The starting design is a nanobody (VHH) that sits against a largely helical surface of its target, a DUF2384 domain-containing protein from a Gammaproteobacteria bacterium. All structures and outcomes here are model predictions, and experiments might show something different.

Target sequence: MSANLMQVLGGRQVFGARAHRVDLLAEIERGLPIKAYERVAHTLALSPDEEDRLLQVSLRTRARWKRRSRLDPAVSDRVARLARILALAEEVLEDRSHAVGWLREPSESLGGRRPLEVLATDAGAEKVSNLLYQMEYGLYA

Starting nanobody: QVQLVESGGALVQPGGSLRLSCAASGFTDTELALRWYRQAPGKEREWVAGMALAIGVTSYEDSVKGRFTISRDDARNTVYLQMNSLKPEDTAVYYCNVNDGKEYWGQGTQVTVSS

Modelled complex:
């Protein structure tokens, strides 16, 4: 799980040569690099409305980042949440394109909501994780 | 150095179609998104659509969903915005954008939808 998480956050492209020894917990607490945010948002093809809703990123927040070059810790935690779910979806579906597609399509198990929509909270992320584990069990059982 | 050049803007009648092009080059990181924005006179620039370049996944602003389609020709390093069922409110300068930690913008191409 954690190795794919680093890749979703951008790996060497974002963290450079130190990527293999990064303490992600400490990085999230301190603030992830802005490039990690952009990598996750780009990979999920997030619209500005989705960025605001899922990551709580306003124009004022972005202005603050430009001065500091790093994300706020709270935004970093939300980015890491999306990254963990994407990493799990990639693992289960064995394809990044299928994983992103699945996250963006309505799900009967979520009452017609998209998995991506419920990732604004830890509770939603847990529900999506459980769906992915159920799919993996069914794929191999 | 990232370079973005938009083209294809024109005057069209309501209900018409138009295809915009964004010639994009200079990427050192292939895991980027290319996004289309537009700016109508007197308004702020607004996001229209985006494509995750590595995997081809797209997303659209609600008012253009079903009418606009973003696509890519890898051989030509060109991303297209196919705009169908055009309305007067689609009148704007259209820009393509890439952000790899720094934002890059093209110069824009004018689309006018008028009777």
């Amino acid at each position: 799980m954690s190795a794919n998480l680093m890749q979703v956050l951008g790996g060497r492209q974002v963290f450079g040569a130190r990527a293999h020894r990064v303490d992600l917990l400490a990085e999230i607490e301190r603030g992830l690099p802005i490039k990690a945010y952009e990598r996750v948002a780009h990979t999920l093809a997030l619209s500005p409305d989705e960025e605001d809703r899922l990551l709580q990123v306003s124009l004022r927040t972005r202005a603050r980042w430009k001065r500091r070059s790093r994300l706020d810790p709270a935004v970093s935690d939300r980015v890491a949440r999306l990254a963990r779910i994407l990493a799990l979806a990639e693992e289960v579906l064995e394809d990044r394109s299928h994983a992103v597609g699945w996250l963006r399509e309505p799900s009967e198990s979520l009452g017609g909501r998209r998995p991506l929509e419920v990732l604004a909270t830890d509770a939603g992320a847990e529900k999506v994780s459980n769906l992915l584990y159920q799919m993996e069990y069914g794929l191999y059982a | 150095q990232v370079q973005l050049v938009e083209s294809g803007g024109a005057l069209v009648q309501p209900g018409g179609s138009l295809r915009l092009s964004c010639a994009a080059s200079g990427f050192t990181d292939t895991e980027l998104a290319l996004r289309w924005y537009r700016q109508a006179p007197g308004k702020e620039r607004e996001w229209v659509a985006g494509m995750a370049l590595a995997i081809g996944v797209t997303s659209y602003e609600d008012s253009v969903k079903g009418r606009f389609t973003i696509s890519r020709d890898d051989a030509r390093n060109t991303v297209y915005l196919q705009m169908n069922s055009l309305k007067p409110e689609d009148t704007a300068v259209y820009y393509c954008n890439v952000n790899d930690g720094k934002e890059y913008w093209g110069q824009g191409t004018q689309v006018t939808v008028s009777s």

Numbering runs sequentially along each chain, not by an antibody scheme. In the binder's CDR1 loop, D29 and E31 form salt bridges with target R39, while A33 rests on target H42. In CDR2, I55 and V57 lie against target V100, and S59 hydrogen-bonds to the backbone of target A45. Framework residue W47 covers target S47 and P48, and N99 in CDR3 meets target E38.

## Candidate 1

Binder N99 lies against target E38 and hydrogen-bonds to it, while binder E103 has no steady partner. How does N99Y/E103D compare with the start?

It ranks higher and becomes the current lead. The tyrosine packs against target E38 and R62, and the aspartate forms a salt bridge with that arginine. Elsewhere, binder D100 pairs with target K35 and binder A52 meets target T43, though binder R35 comes near the like charge of target R62. Aromatic packing and charge pairing probably help, but neither replacement can be credited alone.

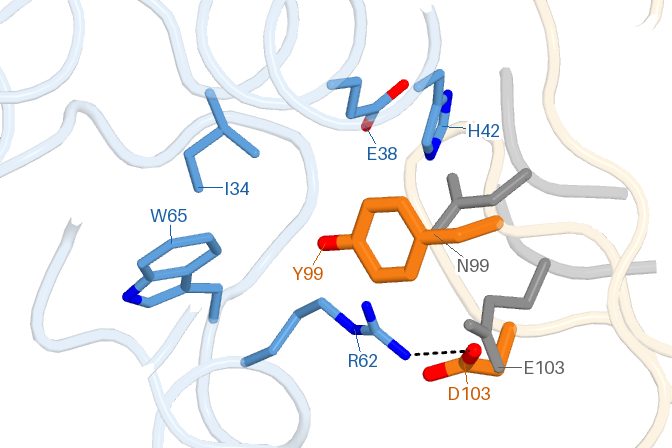
N99Y/E103D is shown with target E38, H42 and R62, with old side chains gray, new ones orange and target residues blue. Each close-up shows one of several predicted models, with close polar atoms joined by dashes; the description keeps to bonds found in a majority of the models.

## Candidate 2

Binder G101, in CDR3, makes a backbone hydrogen bond to target E38. What does adding a methyl group with G101A do?

The ranking stays about the same, and the glycine is kept. Alanine only grazes target E38, and the salt bridge from binder D100 to target K35 disappears, apparently at little cost.

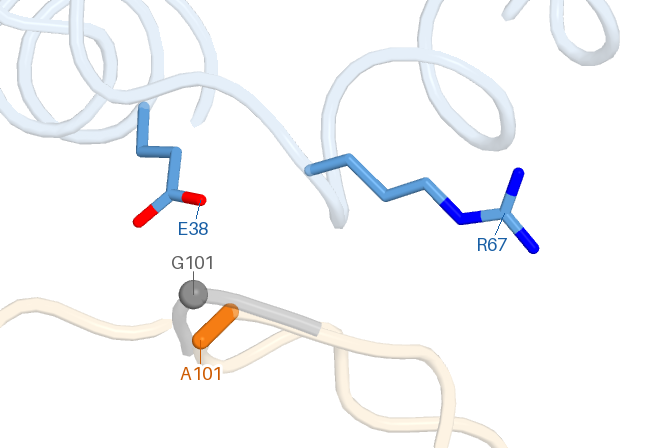
G101A is shown beside target E38 and R67.

## Candidate 3

Binder Y99 rests on target E38 and R62, and binder G101 bonds to the same glutamate. How does Y99I/G101L fare?

This pair ranks lower and is dropped. Both new side chains merely brush the target, and binder D103 loses its salt bridge with target R62. Isoleucine may be a poor substitute for the broad tyrosine ring, although the leucine could also be responsible.

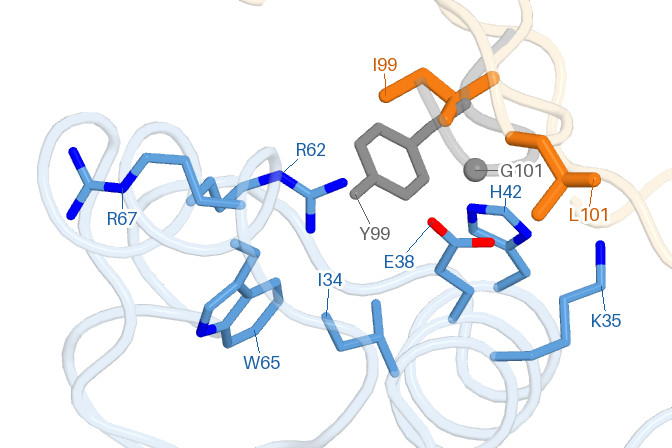
Y99I/G101L is shown with target K35, E38, H42 and R62.

## Candidate 4

In CDR2, binder V57 makes a hydrophobic contact with target V100. What happens when V57Y puts an aromatic ring there?

The candidate ranks far lower, so valine stays. The nanobody can no longer be placed on the target with confidence, which leaves no new contacts to interpret. Tyrosine is plausibly too large for the space beside this helix.

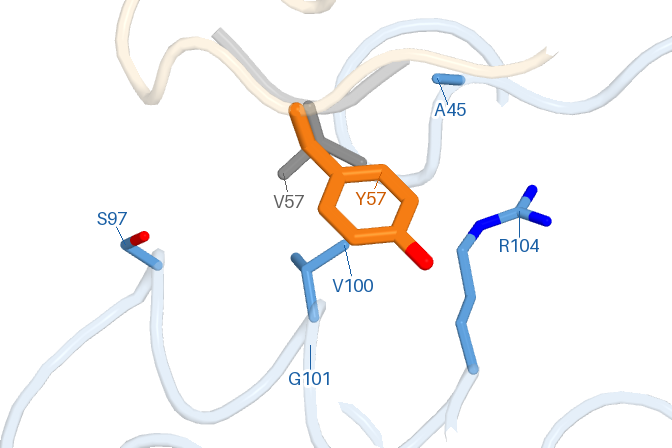
V57Y is shown near target A45, S97, V100 and R104.

## Candidate 5

Binder I55 packs against target R96, S97 and V100, whereas binder Y104, in CDR3, has no lasting target contact. Where does I55M/Y104E land?

It ranks far lower, with no reliable binding arrangement, and is discarded. Flexible methionine may fit the helix less well than branched isoleucine, or losing the tyrosine may unsettle CDR3. The two effects cannot be separated.

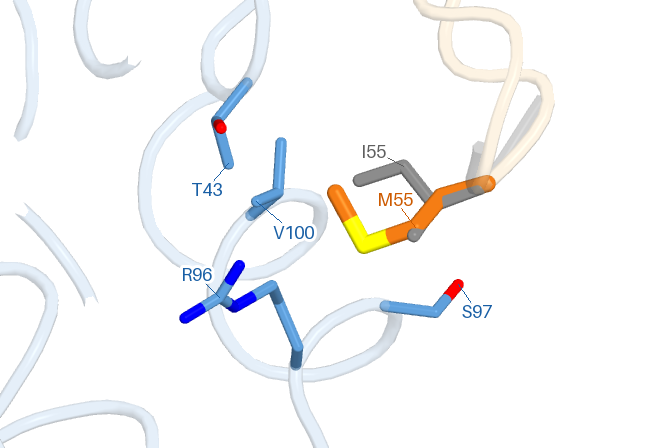
The I55M replacement is shown with target T43, R96, S97 and V100.

## Candidate 6

Binder G101 still reaches target E38 through a backbone hydrogen bond. Does a polar side chain, introduced by G101N, change the ranking?

Hardly at all, and the current lead stands. Asparagine hydrogen-bonds to target K35, and binder S59 settles against target A45, but binder Y99 and D103 both lose touch with target R62. The gains and losses may roughly cancel.

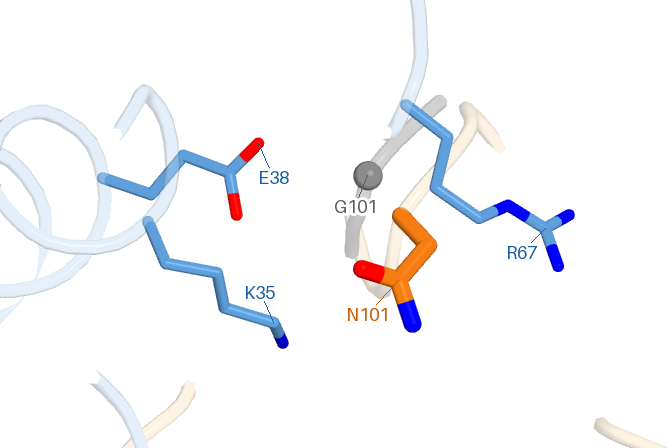
G101N is shown beside target K35, E38 and R67.

## Candidate 7

Binder I55 spans target R96, S97 and V100. What follows from I55T, which keeps a branched side chain but makes it smaller and polar?

The design ranks lower, and isoleucine is retained. Of those target residues, threonine reaches only R96. This position probably needs enough nonpolar surface to cover neighboring turns of the helix.

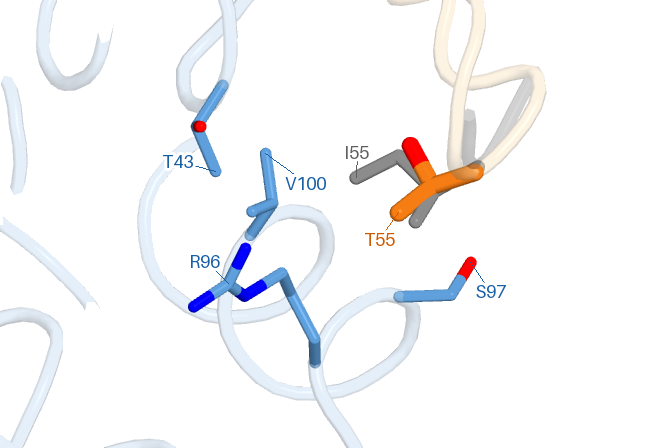
I55T is shown with target T43, R96, S97 and V100.

## Candidate 8

Binder E31 lies along target R39 and forms a salt bridge with it, while binder K102, in CDR3, has no steady partner. How does E31Y/K102R rank?

Far lower: no dependable complex emerges, and neither replacement is kept. The likeliest cause is the loss of the negative charge facing target R39, since lysine to arginine is the milder change, but neither is tested alone.

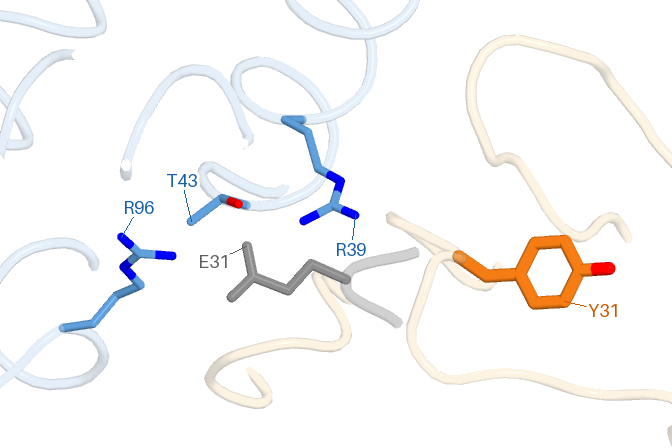
E31Y is laid onto the current lead's pose, with target R39, T43 and R96.

## Candidate 9

Binder A33 touches target H42, and binder V57 touches target V100. What is the effect of A33T/V57P?

The pair ranks far lower and is set aside, its position on the target uncertain. Proline restricts the backbone and removes an amide hydrogen, so it may distort CDR2. A polar threonine beside target H42 could contribute as well.

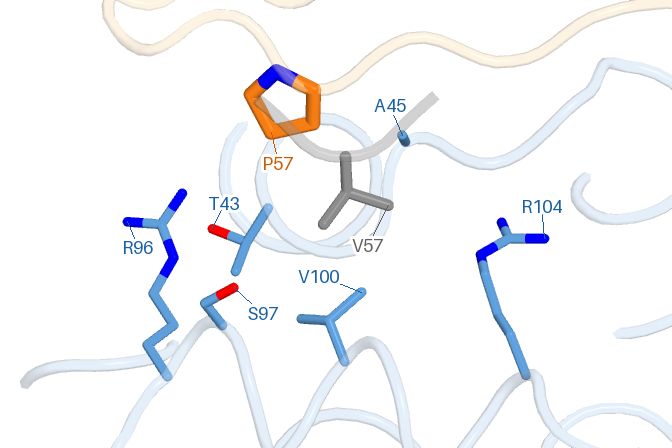
The V57P replacement is shown near target A45, S97 and V100.

## Candidate 10

Binder K102 makes no consistent contact with the target. Does reversing its charge with K102D matter?

It does: the candidate ranks higher and takes over as the current lead, adding K102D to N99Y/E103D. The aspartate forms a salt bridge with target K66. An acid probably suits this part of CDR3 because it faces a positively charged stretch of helix that includes target R62 and K66.

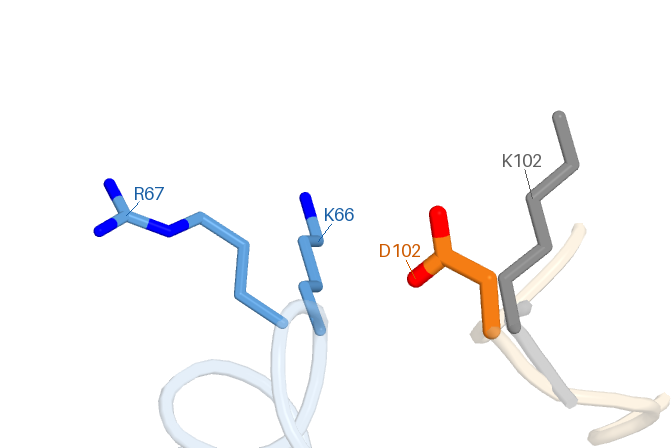
K102D is shown beside target K66 and R67.

## Candidate 11

In CDR3, binder D100 forms a salt bridge with target K35 but also sits near the like charge of target E38. Which way does D100R move the design?

It ranks lower, so the aspartate remains. Arginine makes only glancing contact with target E38, and target K35 loses its pairing with both this position and binder D29. Matching the lysine seems more valuable than relieving repulsion from the glutamate.

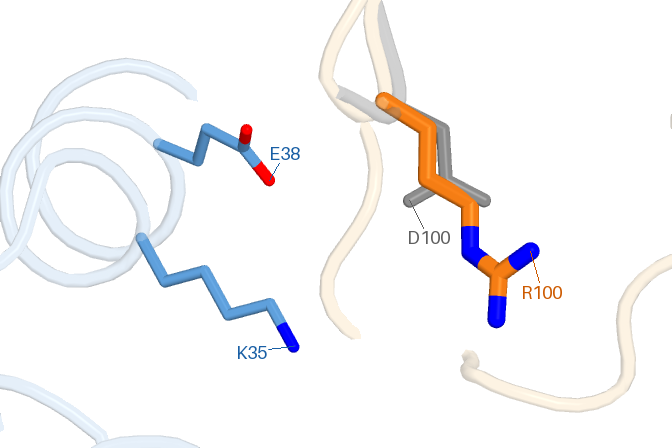
D100R is shown with target K35 and E38.

## Candidate 12

Binder A33 offers just a methyl group to target H42. How does the larger side chain of A33L fare?

This candidate ranks higher, and A33L joins the current lead. Leucine keeps the contact with target H42 and extends to target A45. The extra hydrophobic packing appears to outweigh the loss of a backbone hydrogen bond between binder Y99 and target H42.

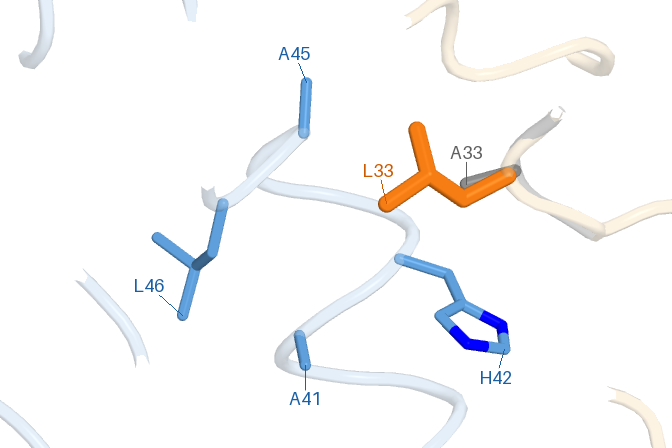
A33L is shown among target A41, H42, A45 and L46.

## Candidate 13

Binder S59 hydrogen-bonds to the backbone of target A45, in a loop. What does S59R do?

With arginine, the design ranks far lower and has no trustworthy placement, so serine stays. A short hydroxyl side chain suits a close approach to the target backbone, and a long, charged one probably cannot fit in the same way.

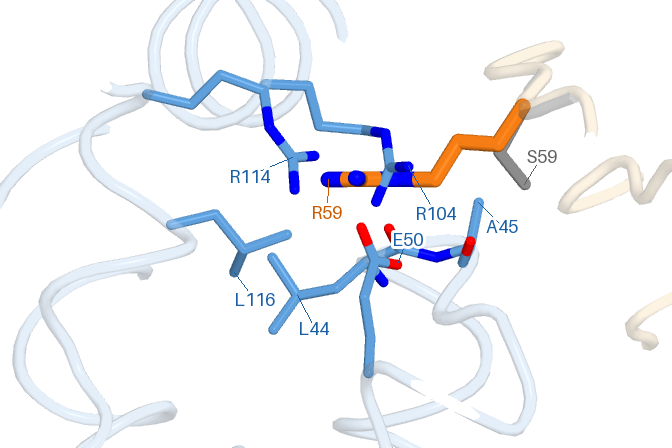
S59R is laid onto the current lead's pose, with target L44, A45, R104 and R114.

## Candidate 14

In the current lead, binder V57 lies against target S97 and V100. What comes of V57T, which exchanges a methyl group for a hydroxyl?

The two rank about level, and valine is carried forward. Threonine still meets target V100 and touches target A45 in place of S97. Set beside the tyrosine result, this suggests that compact shape matters more here than being entirely nonpolar.

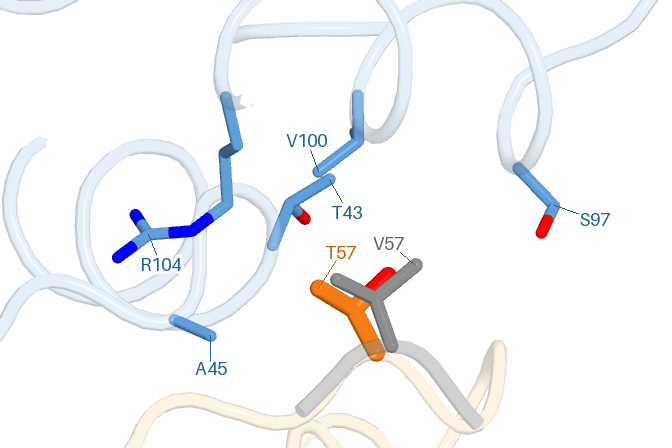
V57T is shown near target A45, S97 and V100.

## Candidate 15

Binder L33 rests against target H42 and A45. How does L33H compare?

Histidine ranks far lower and is not adopted. It touches the same target residues, so the contacts alone do not explain the drop. One possibility is that burying a polar ring costs much more than burying leucine.

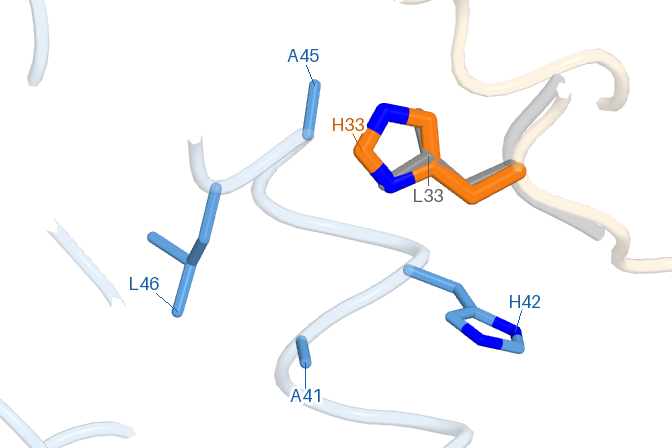
L33H is shown among target A41, H42, A45 and L46.

## The resulting design

The best design overall is candidate 12, which carries A33L/N99Y/K102D/E103D. It ranks far higher than the start, and its interface is predicted with confidence.

Final nanobody: QVQLVESGGALVQPGGSLRLSCAASGFTDTELLLRWYRQAPGKEREWVAGMALAIGVTSYEDSVKGRFTISRDDARNTVYLQMNSLKPEDTAVYYCNVYDGDDYWGQGTQVTVSS

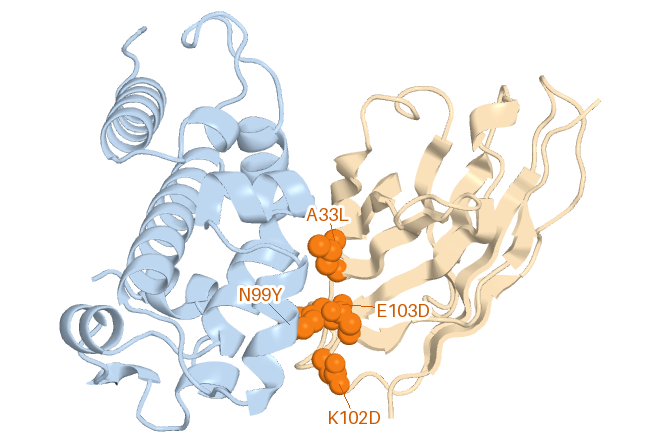
The whole final complex is shown with the target pale blue, the binder pale orange and the side chains that differ from the start as orange spheres.

The predictions favor a binder that presents acids to this target's basic residues. Binder D29, E31 and D100 serve the patch formed by target K35 and R39, while binder D102 and D103 pair with target K66 and R62, respectively. Binder R35 supplies the opposite pairing, with target E51.

They also favor well-fitted packing: leucine at binder position 33 against target H42 and A45, isoleucine at 55 and compact valine or threonine at 57 against target V100, and probably tyrosine at 99 against target E38 and R62. Serine suits binder position 59, next to the target backbone. Binder Y37 and W47 cover target P48, though neither is varied, and binder position 101 accepts alanine or asparagine without gain.

In the binder, the predictions argue against histidine at 33, threonine at 55, a bulky ring at 57 and arginine at 59 or 100. Removing the acid at 31 or placing proline at 57 also looks risky, although each is tried only alongside another replacement.